The target is a bacterial anti-sigma factor antagonist.

Target sequence: MAVYRRIELTSFSGTSGDVTLVRFVDRKIIDATNIQELGDELFSLVEKEGRKLLVLNFTSVEFLSSAALNKLIILEKKVKAHSGKMRLCQLRPEIYEVFAITRLNQLFDIKGTEGEALTGL

Starting minibinder sequence: SPMEAAEAIKEGLALIFLQGIMDALAANTQEAWDELDRFIKSTVDEVGGLASASSGEVDPGVRSIYESARDLYRKWRKLKERKRREREAAQ

Computed backbone of the complex, before any changes:
């Protein structure tokens, strides 16, 4: 059984297969070492554990550095390469606005709430 | 491919600008906002210079990068103005 330090997982059956709900341990995703570990853990969900349906819940996240966001971009590409789907949800409005300004909101499937993010999965 | 390279460059610029915007929001000072404005505008002008350096035909990748950077700058200006108003209303 894998032990995750940067994320917490909940799994359940969805309409299209098993869905993994991911929550983040850190309130501020800033530290380079923690971001590398976060990336490794997120990538292993797809590459090692074969999880195809991910919902990332940002309720606890107060700040997301560009380095952490780069890991999310890589994760999105890995999920697509494995014929999966990833959604983000519960982003704080101020973080979402920066996503929208930088057009990064168009790279990801972003929903307002966790319930919306789980719909149709 | 040239378009894959352009997408990578746009993603890189987005990440750089995102970090700058988050830092400016945290600092929430006119000086920080003005400094970021100069940085973003300088980037847009630099790409625009590359786009206009061609003698008649612009590389589609360079045009795509330029349009993306210009759009970002326009949206940034709106956020900057809104935050200026919020600071003034608070004082």
């Amino acid at each position: 059984m894998a032990v995750y330090r940067r994320i917490e997982l909940t799994s359940f059956s969805g309409t299209s297969g098993d869905v993994t709900l991911v929550r983040f341990v850190d309130r501020k995703i800033i530290d380079a070492t923690n971001i590398q570990e976060l990336g490794d853990e997120l990538f292993s969900l797809v590459e090692k554990e074969g999880r195809k349906l991910l919902v990332l819940n940002f309720t606890s996240v107060e700040f997301l550095s560009s380095a952490a966001l780069n890991k999310l971009i890589i994760l999105e590409k890995k999920v697509k390469a494995h014929s999966g789907k990833m959604r983000l949800c519960q982003l704080r409005p101020e973080i979402y606005e920066v996503f929208a300004i930088t057009r990064l909101n168009q790279l990801f499937d972003i929903k307002g709430t966790e319930g919306e993010a789980l719909t149709g999965l | 491919s040239p378009m894959e390279a352009a997408e990578a460059i746009k993603e890189g610029l987005a990440l750089i600008f995102l970090q700058g915007i988050m830092d400016a929001l945290a600092a929430n000072t006119q000086e920080a906002w003005d400094e970021l404005d100069r940085f973003i505008k300088s980037t847009v002008d630099e790409v625009g210079g590359l786009a206009s350096a061609s003698s008649g035909e612009v590389d589609p990748g360079v045009r795509s990068i330029y349009e993306s950077a210009r759009d970002l700058y326009r949206k940034w200006r709106k956020l900057k103005e809104r935050k200026r108003r919020e600071r003034e209303a608070a004082q």

Every structure and binding outcome here is a prediction from a modeled interface, not a measurement.

## Design 1

Should I prioritize Glu11→Leu when choosing which binders to make?

Yes, predicted binding rises sharply over the starting design, and this variant becomes the current lead. In binder helix 1, a salt bridge to target Lys77 gives way to glancing contacts with target Ile73, Leu104 and Leu107, a nonpolar patch that probably suits leucine better than a charge. Binder Gln19 and Ala26 also gain contacts with target Ser65 and Phe63, respectively.

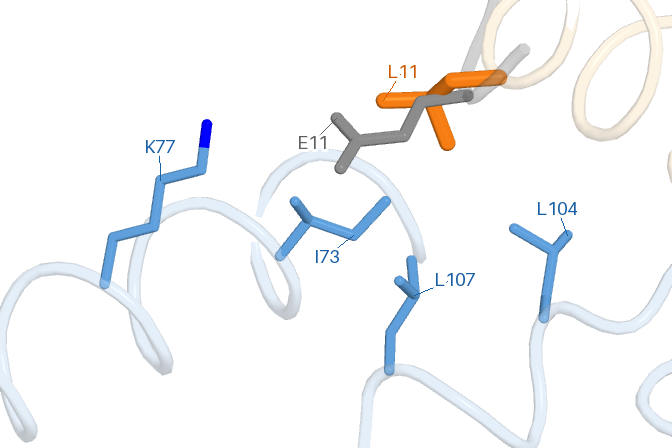
Glu11→Leu, with the old side chain gray, the new one orange, and target Ile73, Lys77, Leu104 and Leu107 blue. Dashes in these pictures mark polar contacts in a single prediction; the discussion ignores those that don't recur across predictions.

## Design 2

Is the interaction likely to be reinforced by Leu72→Phe?

No, it is predicted to be severely undermined. In the current lead, Leu72 in helix 3 rests against target Ile101 and Thr102. With phenylalanine the binder cannot be placed reliably, perhaps because the ring is too bulky.

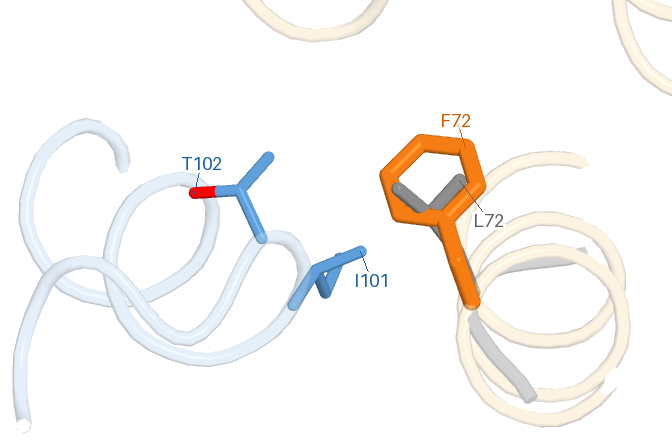
Leu72→Phe beside target Ile101 and Thr102.

## Design 3

Would the binder bind better or worse after Met22→Leu?

Much worse, by prediction. This helix 1 position keeps target Val98 but trades Phe63 for Leu69. Despite some new contacts nearby, binder Leu15 loses target Ser66, Leu69 and Ile73, suggesting that branched leucine seats the helix differently from flexible methionine.

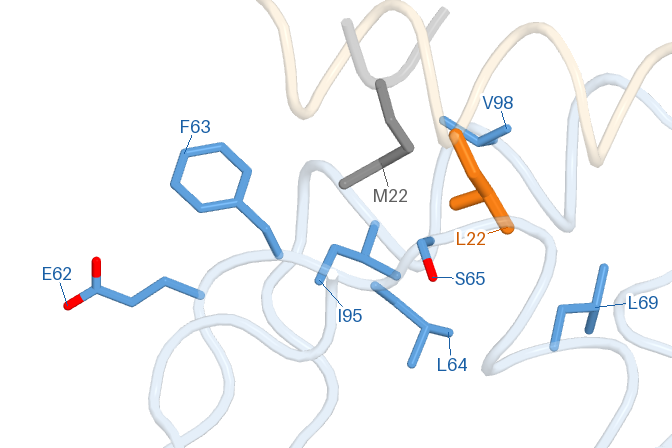
Met22→Leu among target residues including Phe63, Leu69 and Val98.

## Design 4

With Ala26→Arg, is binding tightened or loosened?

Loosened, according to the model. Both side chains touch target Phe63 from helix 1, and binder Leu15 even gains target Leu104, so the contacts do not explain the decline.

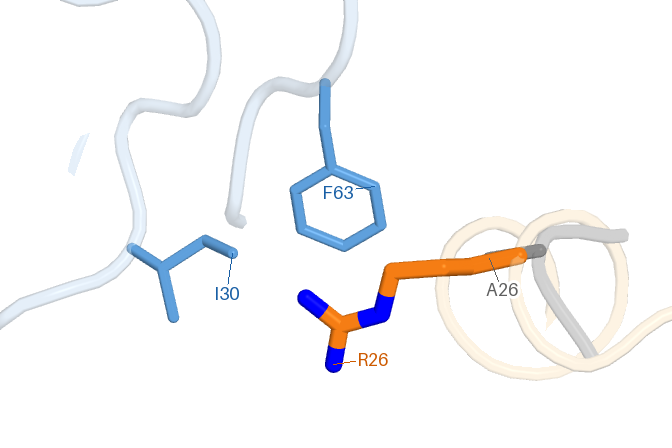
Ala26→Arg near target Ile30 and Phe63.

## Design 5

Is it fair to say that Leu15→Val outperforms the current lead?

No, it is predicted to underperform. Leu15 in binder helix 1 reaches target Ser66, Leu69 and Ile73, whereas valine misses Ile73 and is probably too short. Binder Leu18 also loses target Ser66, though binder Ala14 gains target Thr102.

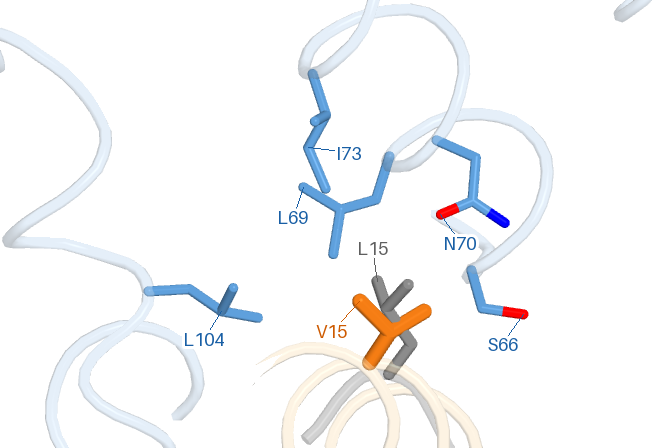
Leu15→Val with target Ser66, Leu69, Asn70, Ile73 and Leu104.

## Design 6

Does Ile21→Val deserve priority?

No, predicted binding falls steeply. Ile21 in binder helix 1 lies against target Val98, and with valine the modeled complex becomes uncertain. The lost carbon may be needed to fill this nonpolar contact.

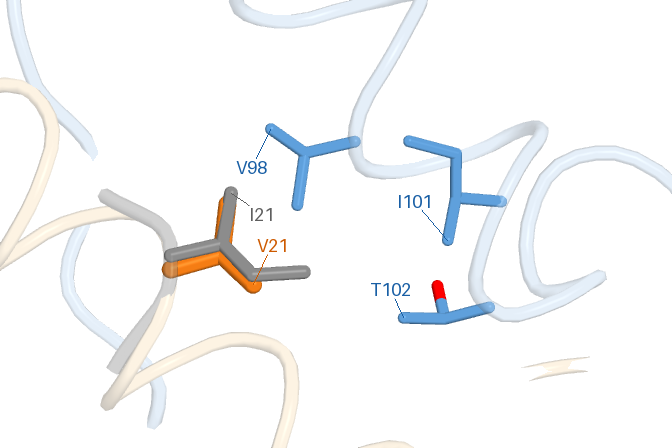
Ile21→Val near target Val98, Ile101 and Thr102.

## Design 7

Is Leu11→Phe likely to reinforce the interaction?

No, it is expected to undermine it greatly. The ring meets target Ile73, Leu104 and Leu107 more fully than leucine does, but binder Leu15 loses target Ser66 and Ile73. Extra bulk may disturb the next turn of helix 1.

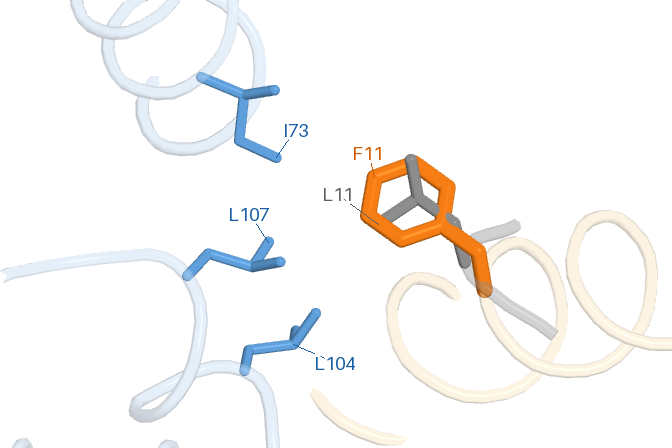
Leu11→Phe beside target Ile73, Leu104 and Leu107.

## Design 8

Would binding be better or worse after Leu79→Asp?

Far worse, the model predicts. Leu79 in binder helix 3 covers target Ile101, and the variant has no dependable bound arrangement. Aspartate likely suits that greasy surface poorly and may be repelled by nearby target Glu97.

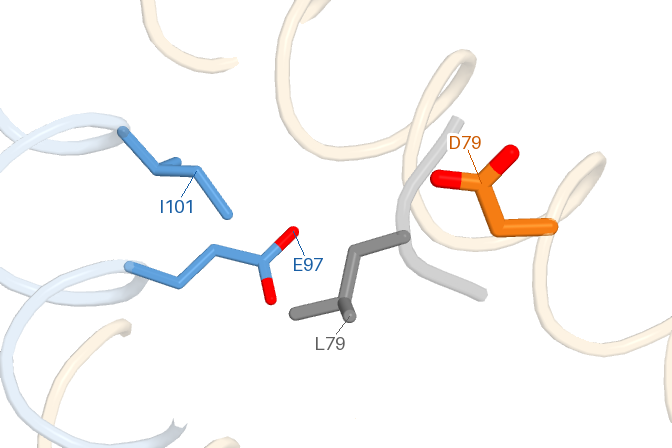
Leu79→Asp laid onto the earlier design's pose, with target Glu97 and Ile101.

## Design 9

Does Leu25→Tyr tighten or loosen binding?

It loosens predicted binding considerably. Leu25 in binder helix 1 only grazes target Val98, while tyrosine presses against both Glu94 and Val98. Binder Ala26 loses target Phe63, so the ring may prop this part of the helix away.

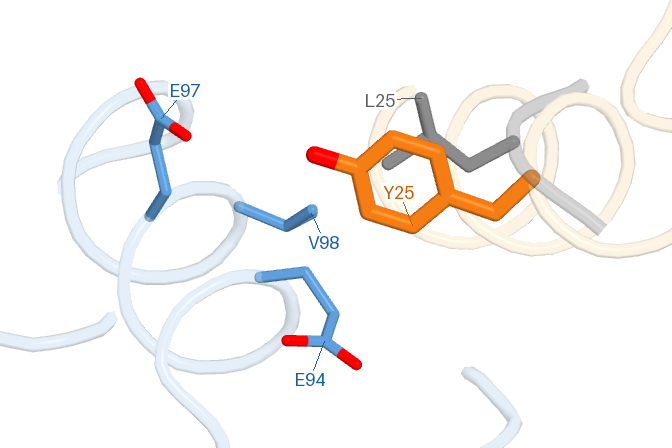
Leu25→Tyr with target Glu94, Glu97 and Val98.

## Design 10

Does the Leu11→Trp variant outperform the current lead?

No, its computed binding is far weaker. Tryptophan lies against target Arg103, Leu104 and Leu107, giving up leucine's light touch on Ile73, and binder Ala26 loses target Phe63. Like phenylalanine, it seems too large for this helix 1 site.

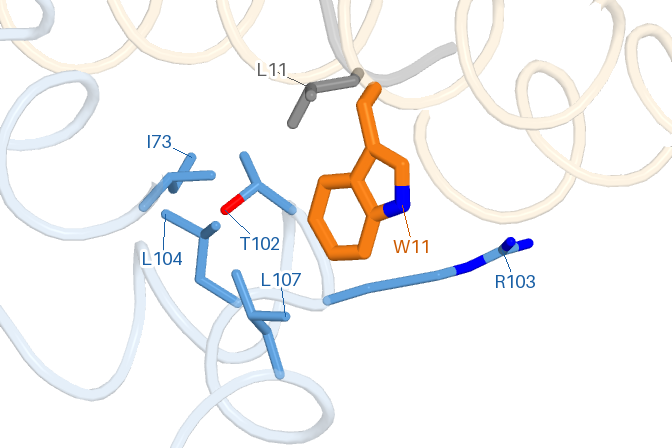
Leu11→Trp among target Ile73, Thr102, Arg103, Leu104 and Leu107.

## Design 11

Should I prioritize Leu72→Tyr?

No, expected binding drops sharply. Tyrosine keeps target Thr102 but loses Ile101, while binder Ala14 gains target Thr102. Together with the phenylalanine result, this suggests that aromatic rings fit poorly at this helix 3 position.

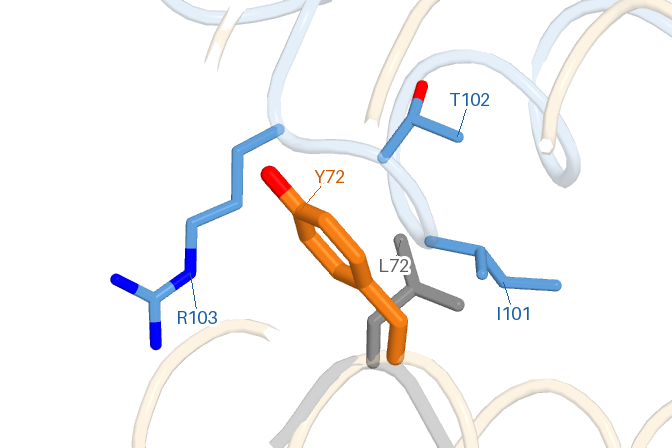
Leu72→Tyr beside target Ile101, Thr102 and Arg103.

## Design 12

Is the interaction likely to be strengthened by Ala14→Leu?

No, it is predicted to be much weakened. Ala14 in binder helix 1 sits against target Leu104, and leucine leaves the binder's placement in doubt. There may be room for little more than a methyl group.

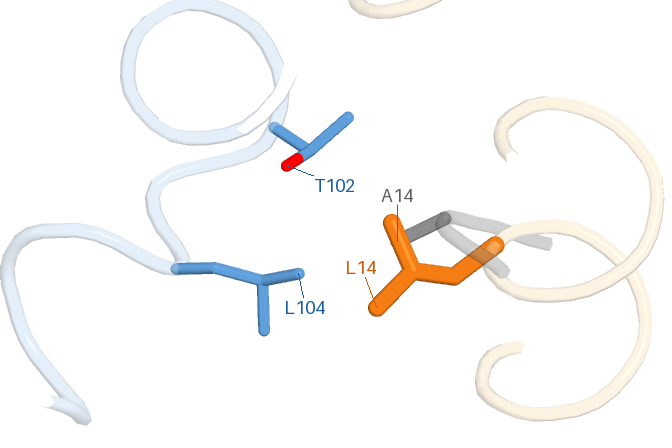
Ala14→Leu near target Thr102 and Leu104.

## Design 13

Would the binder bind better or worse after Leu18→Tyr?

Better, by prediction, and the swap joins Leu11 in the current lead. From helix 1, tyrosine keeps leucine's contacts with target Ser66, Leu69, Val98, Phe99 and Leu104. It also reaches target Leu64 and hydrogen bonds to its backbone, so the ring plausibly fills a mostly nonpolar pocket while the hydroxyl finds a polar partner. Binder Leu15 gains target Leu104, and binder Ala26 loses target Phe63.

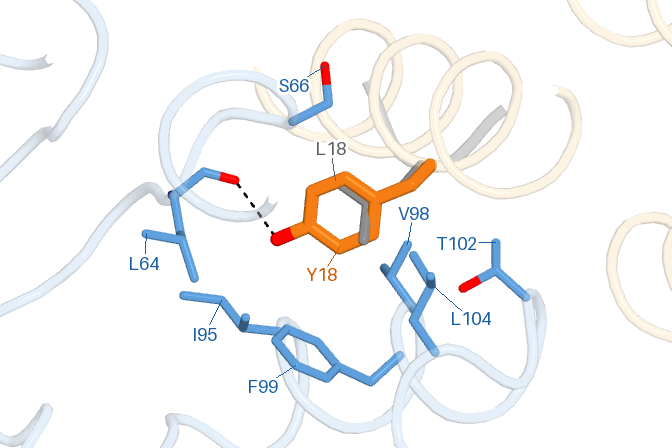
Leu18→Tyr among target residues including Leu64, Ser66, Val98, Phe99 and Leu104.

## Design 14

With Leu79→Asn, is binding tightened or loosened?

Greatly loosened, in the model. Leucine's contact with target Ile101 disappears, and asparagine finds no lasting partner. Binder Asp71 loses its salt bridge to target Arg103, and binder Leu72 and Lys75 lose target Thr102 and Ile101, respectively. Since neutral asparagine fares poorly just as aspartate does, helix 3 probably needs a hydrophobic anchor here.

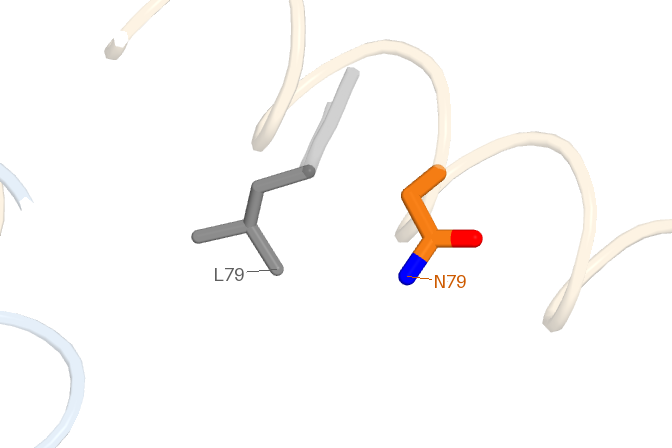
Leu79→Asn, with the old binder laid onto the new pose and no target residue close enough to draw.

## Design 15

Is it fair to say that Leu72→Thr outperforms the current lead?

No, predicted binding is on par, and Leu72 stays. Threonine loses target Thr102 but still touches Ile101 and hydrogen bonds to its backbone. That bond may offset the reduced nonpolar contact from helix 3.

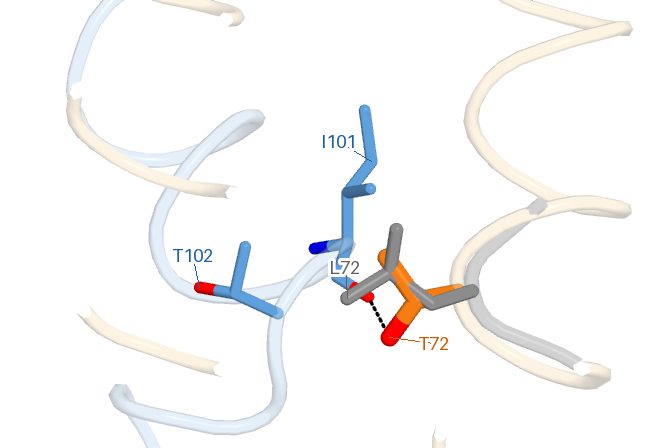
Leu72→Thr beside target Ile101 and Thr102.

## Design 16

Should Met22→Asp be a priority to make?

No, predicted binding falls. Aspartate keeps target Phe63 but loses Val98, and binder Leu15 and Gln19 lose target Ser66 and Ser65, respectively. A short, charged side chain seems unable to span the nonpolar surface that methionine covers from helix 1.

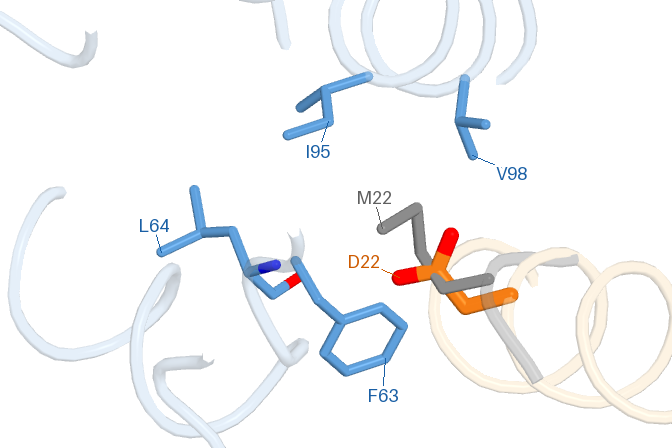
Met22→Asp with target Phe63, Leu64, Ile95 and Val98.

## Design 17

Is Pro60→Asp likely to reinforce the interaction?

No, predicted binding is left about as it is, and the swap is not kept. Neither residue makes a lasting contact with the target from this position in binder helix 3.

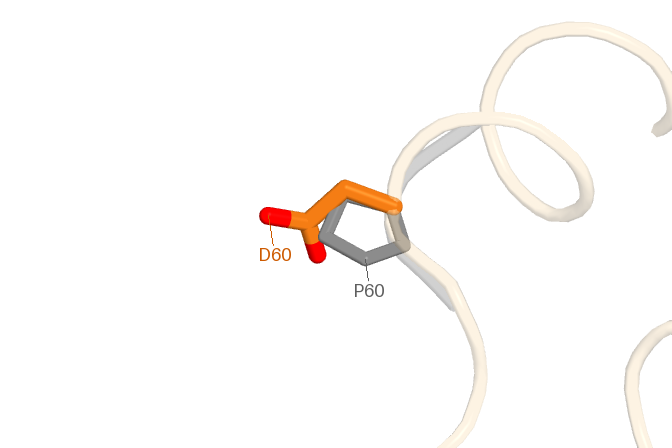
Pro60→Asp, with no target residue near enough to draw.

## Design 18

Would binding be better or worse after Gly20→Ala?

Neither: it is expected to be similar, so the current lead stands. Although its helix 1 neighbors meet the target, binder position 20 has no consistent contact with or without the added methyl group.

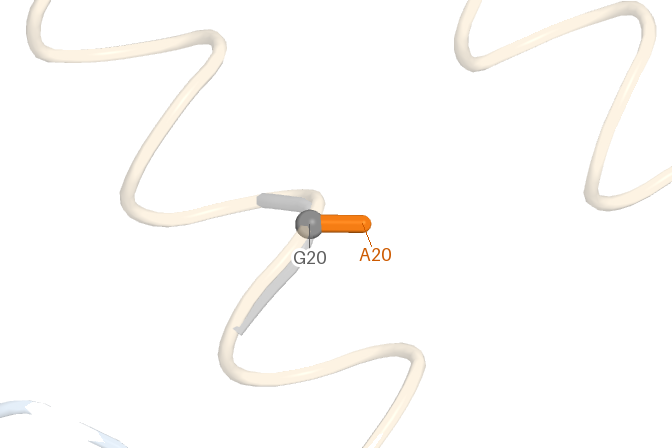
Gly20→Ala, with no target residue within drawing range.

## The overall lead

Which design ranks highest?

Glu11→Leu + Leu18→Tyr does. It is predicted to bind far better than the start, with a confidently modeled interface.

Final sequence: SPMEAAEAIKLGLALIFYQGIMDALAANTQEAWDELDRFIKSTVDEVGGLASASSGEVDPGVRSIYESARDLYRKWRKLKERKRREREAAQ

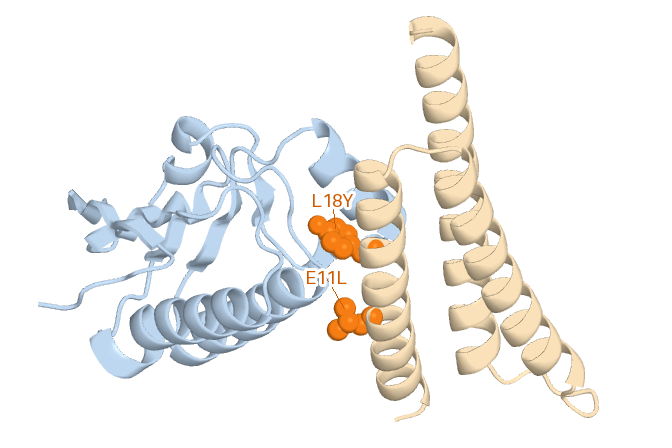
The final complex, with the target pale blue, the binder pale orange, and the side chains from Glu11→Leu + Leu18→Tyr as orange spheres.

## What the target wants

What do the predictions favor in a binder?

They favor closely sized, mostly nonpolar side chains along helix 1, facing target Phe63, Leu69, Ile73, Val98, Phe99 and Leu104. On the binder, that means leucine at 11 and 15, small alanine at 14, isoleucine at 21 and flexible methionine at 22. Binder Tyr18 combines broad packing with a hydrogen bond to the backbone of target Leu64, while binder Gln19 hydrogen bonds to target Ser66.

On helix 3, they favor covering target Ile101 with binder Leu79 and either leucine or threonine at 72. Binder Asp71, Arg82 and Lys83 form modeled salt bridges with target Arg103, Glu97 and Glu94, respectively, though no swap tests their value. The swaps at binder positions 20 and 60 make little difference.

The predictions disfavor aromatic rings at binder positions 11, 25 and 72, leucine at 14 or 22, valine at 15 or 21, aspartate at 22, arginine at 26, and short polar residues at 79. Added contact at one position seems to help only when the rest of the helix stays seated.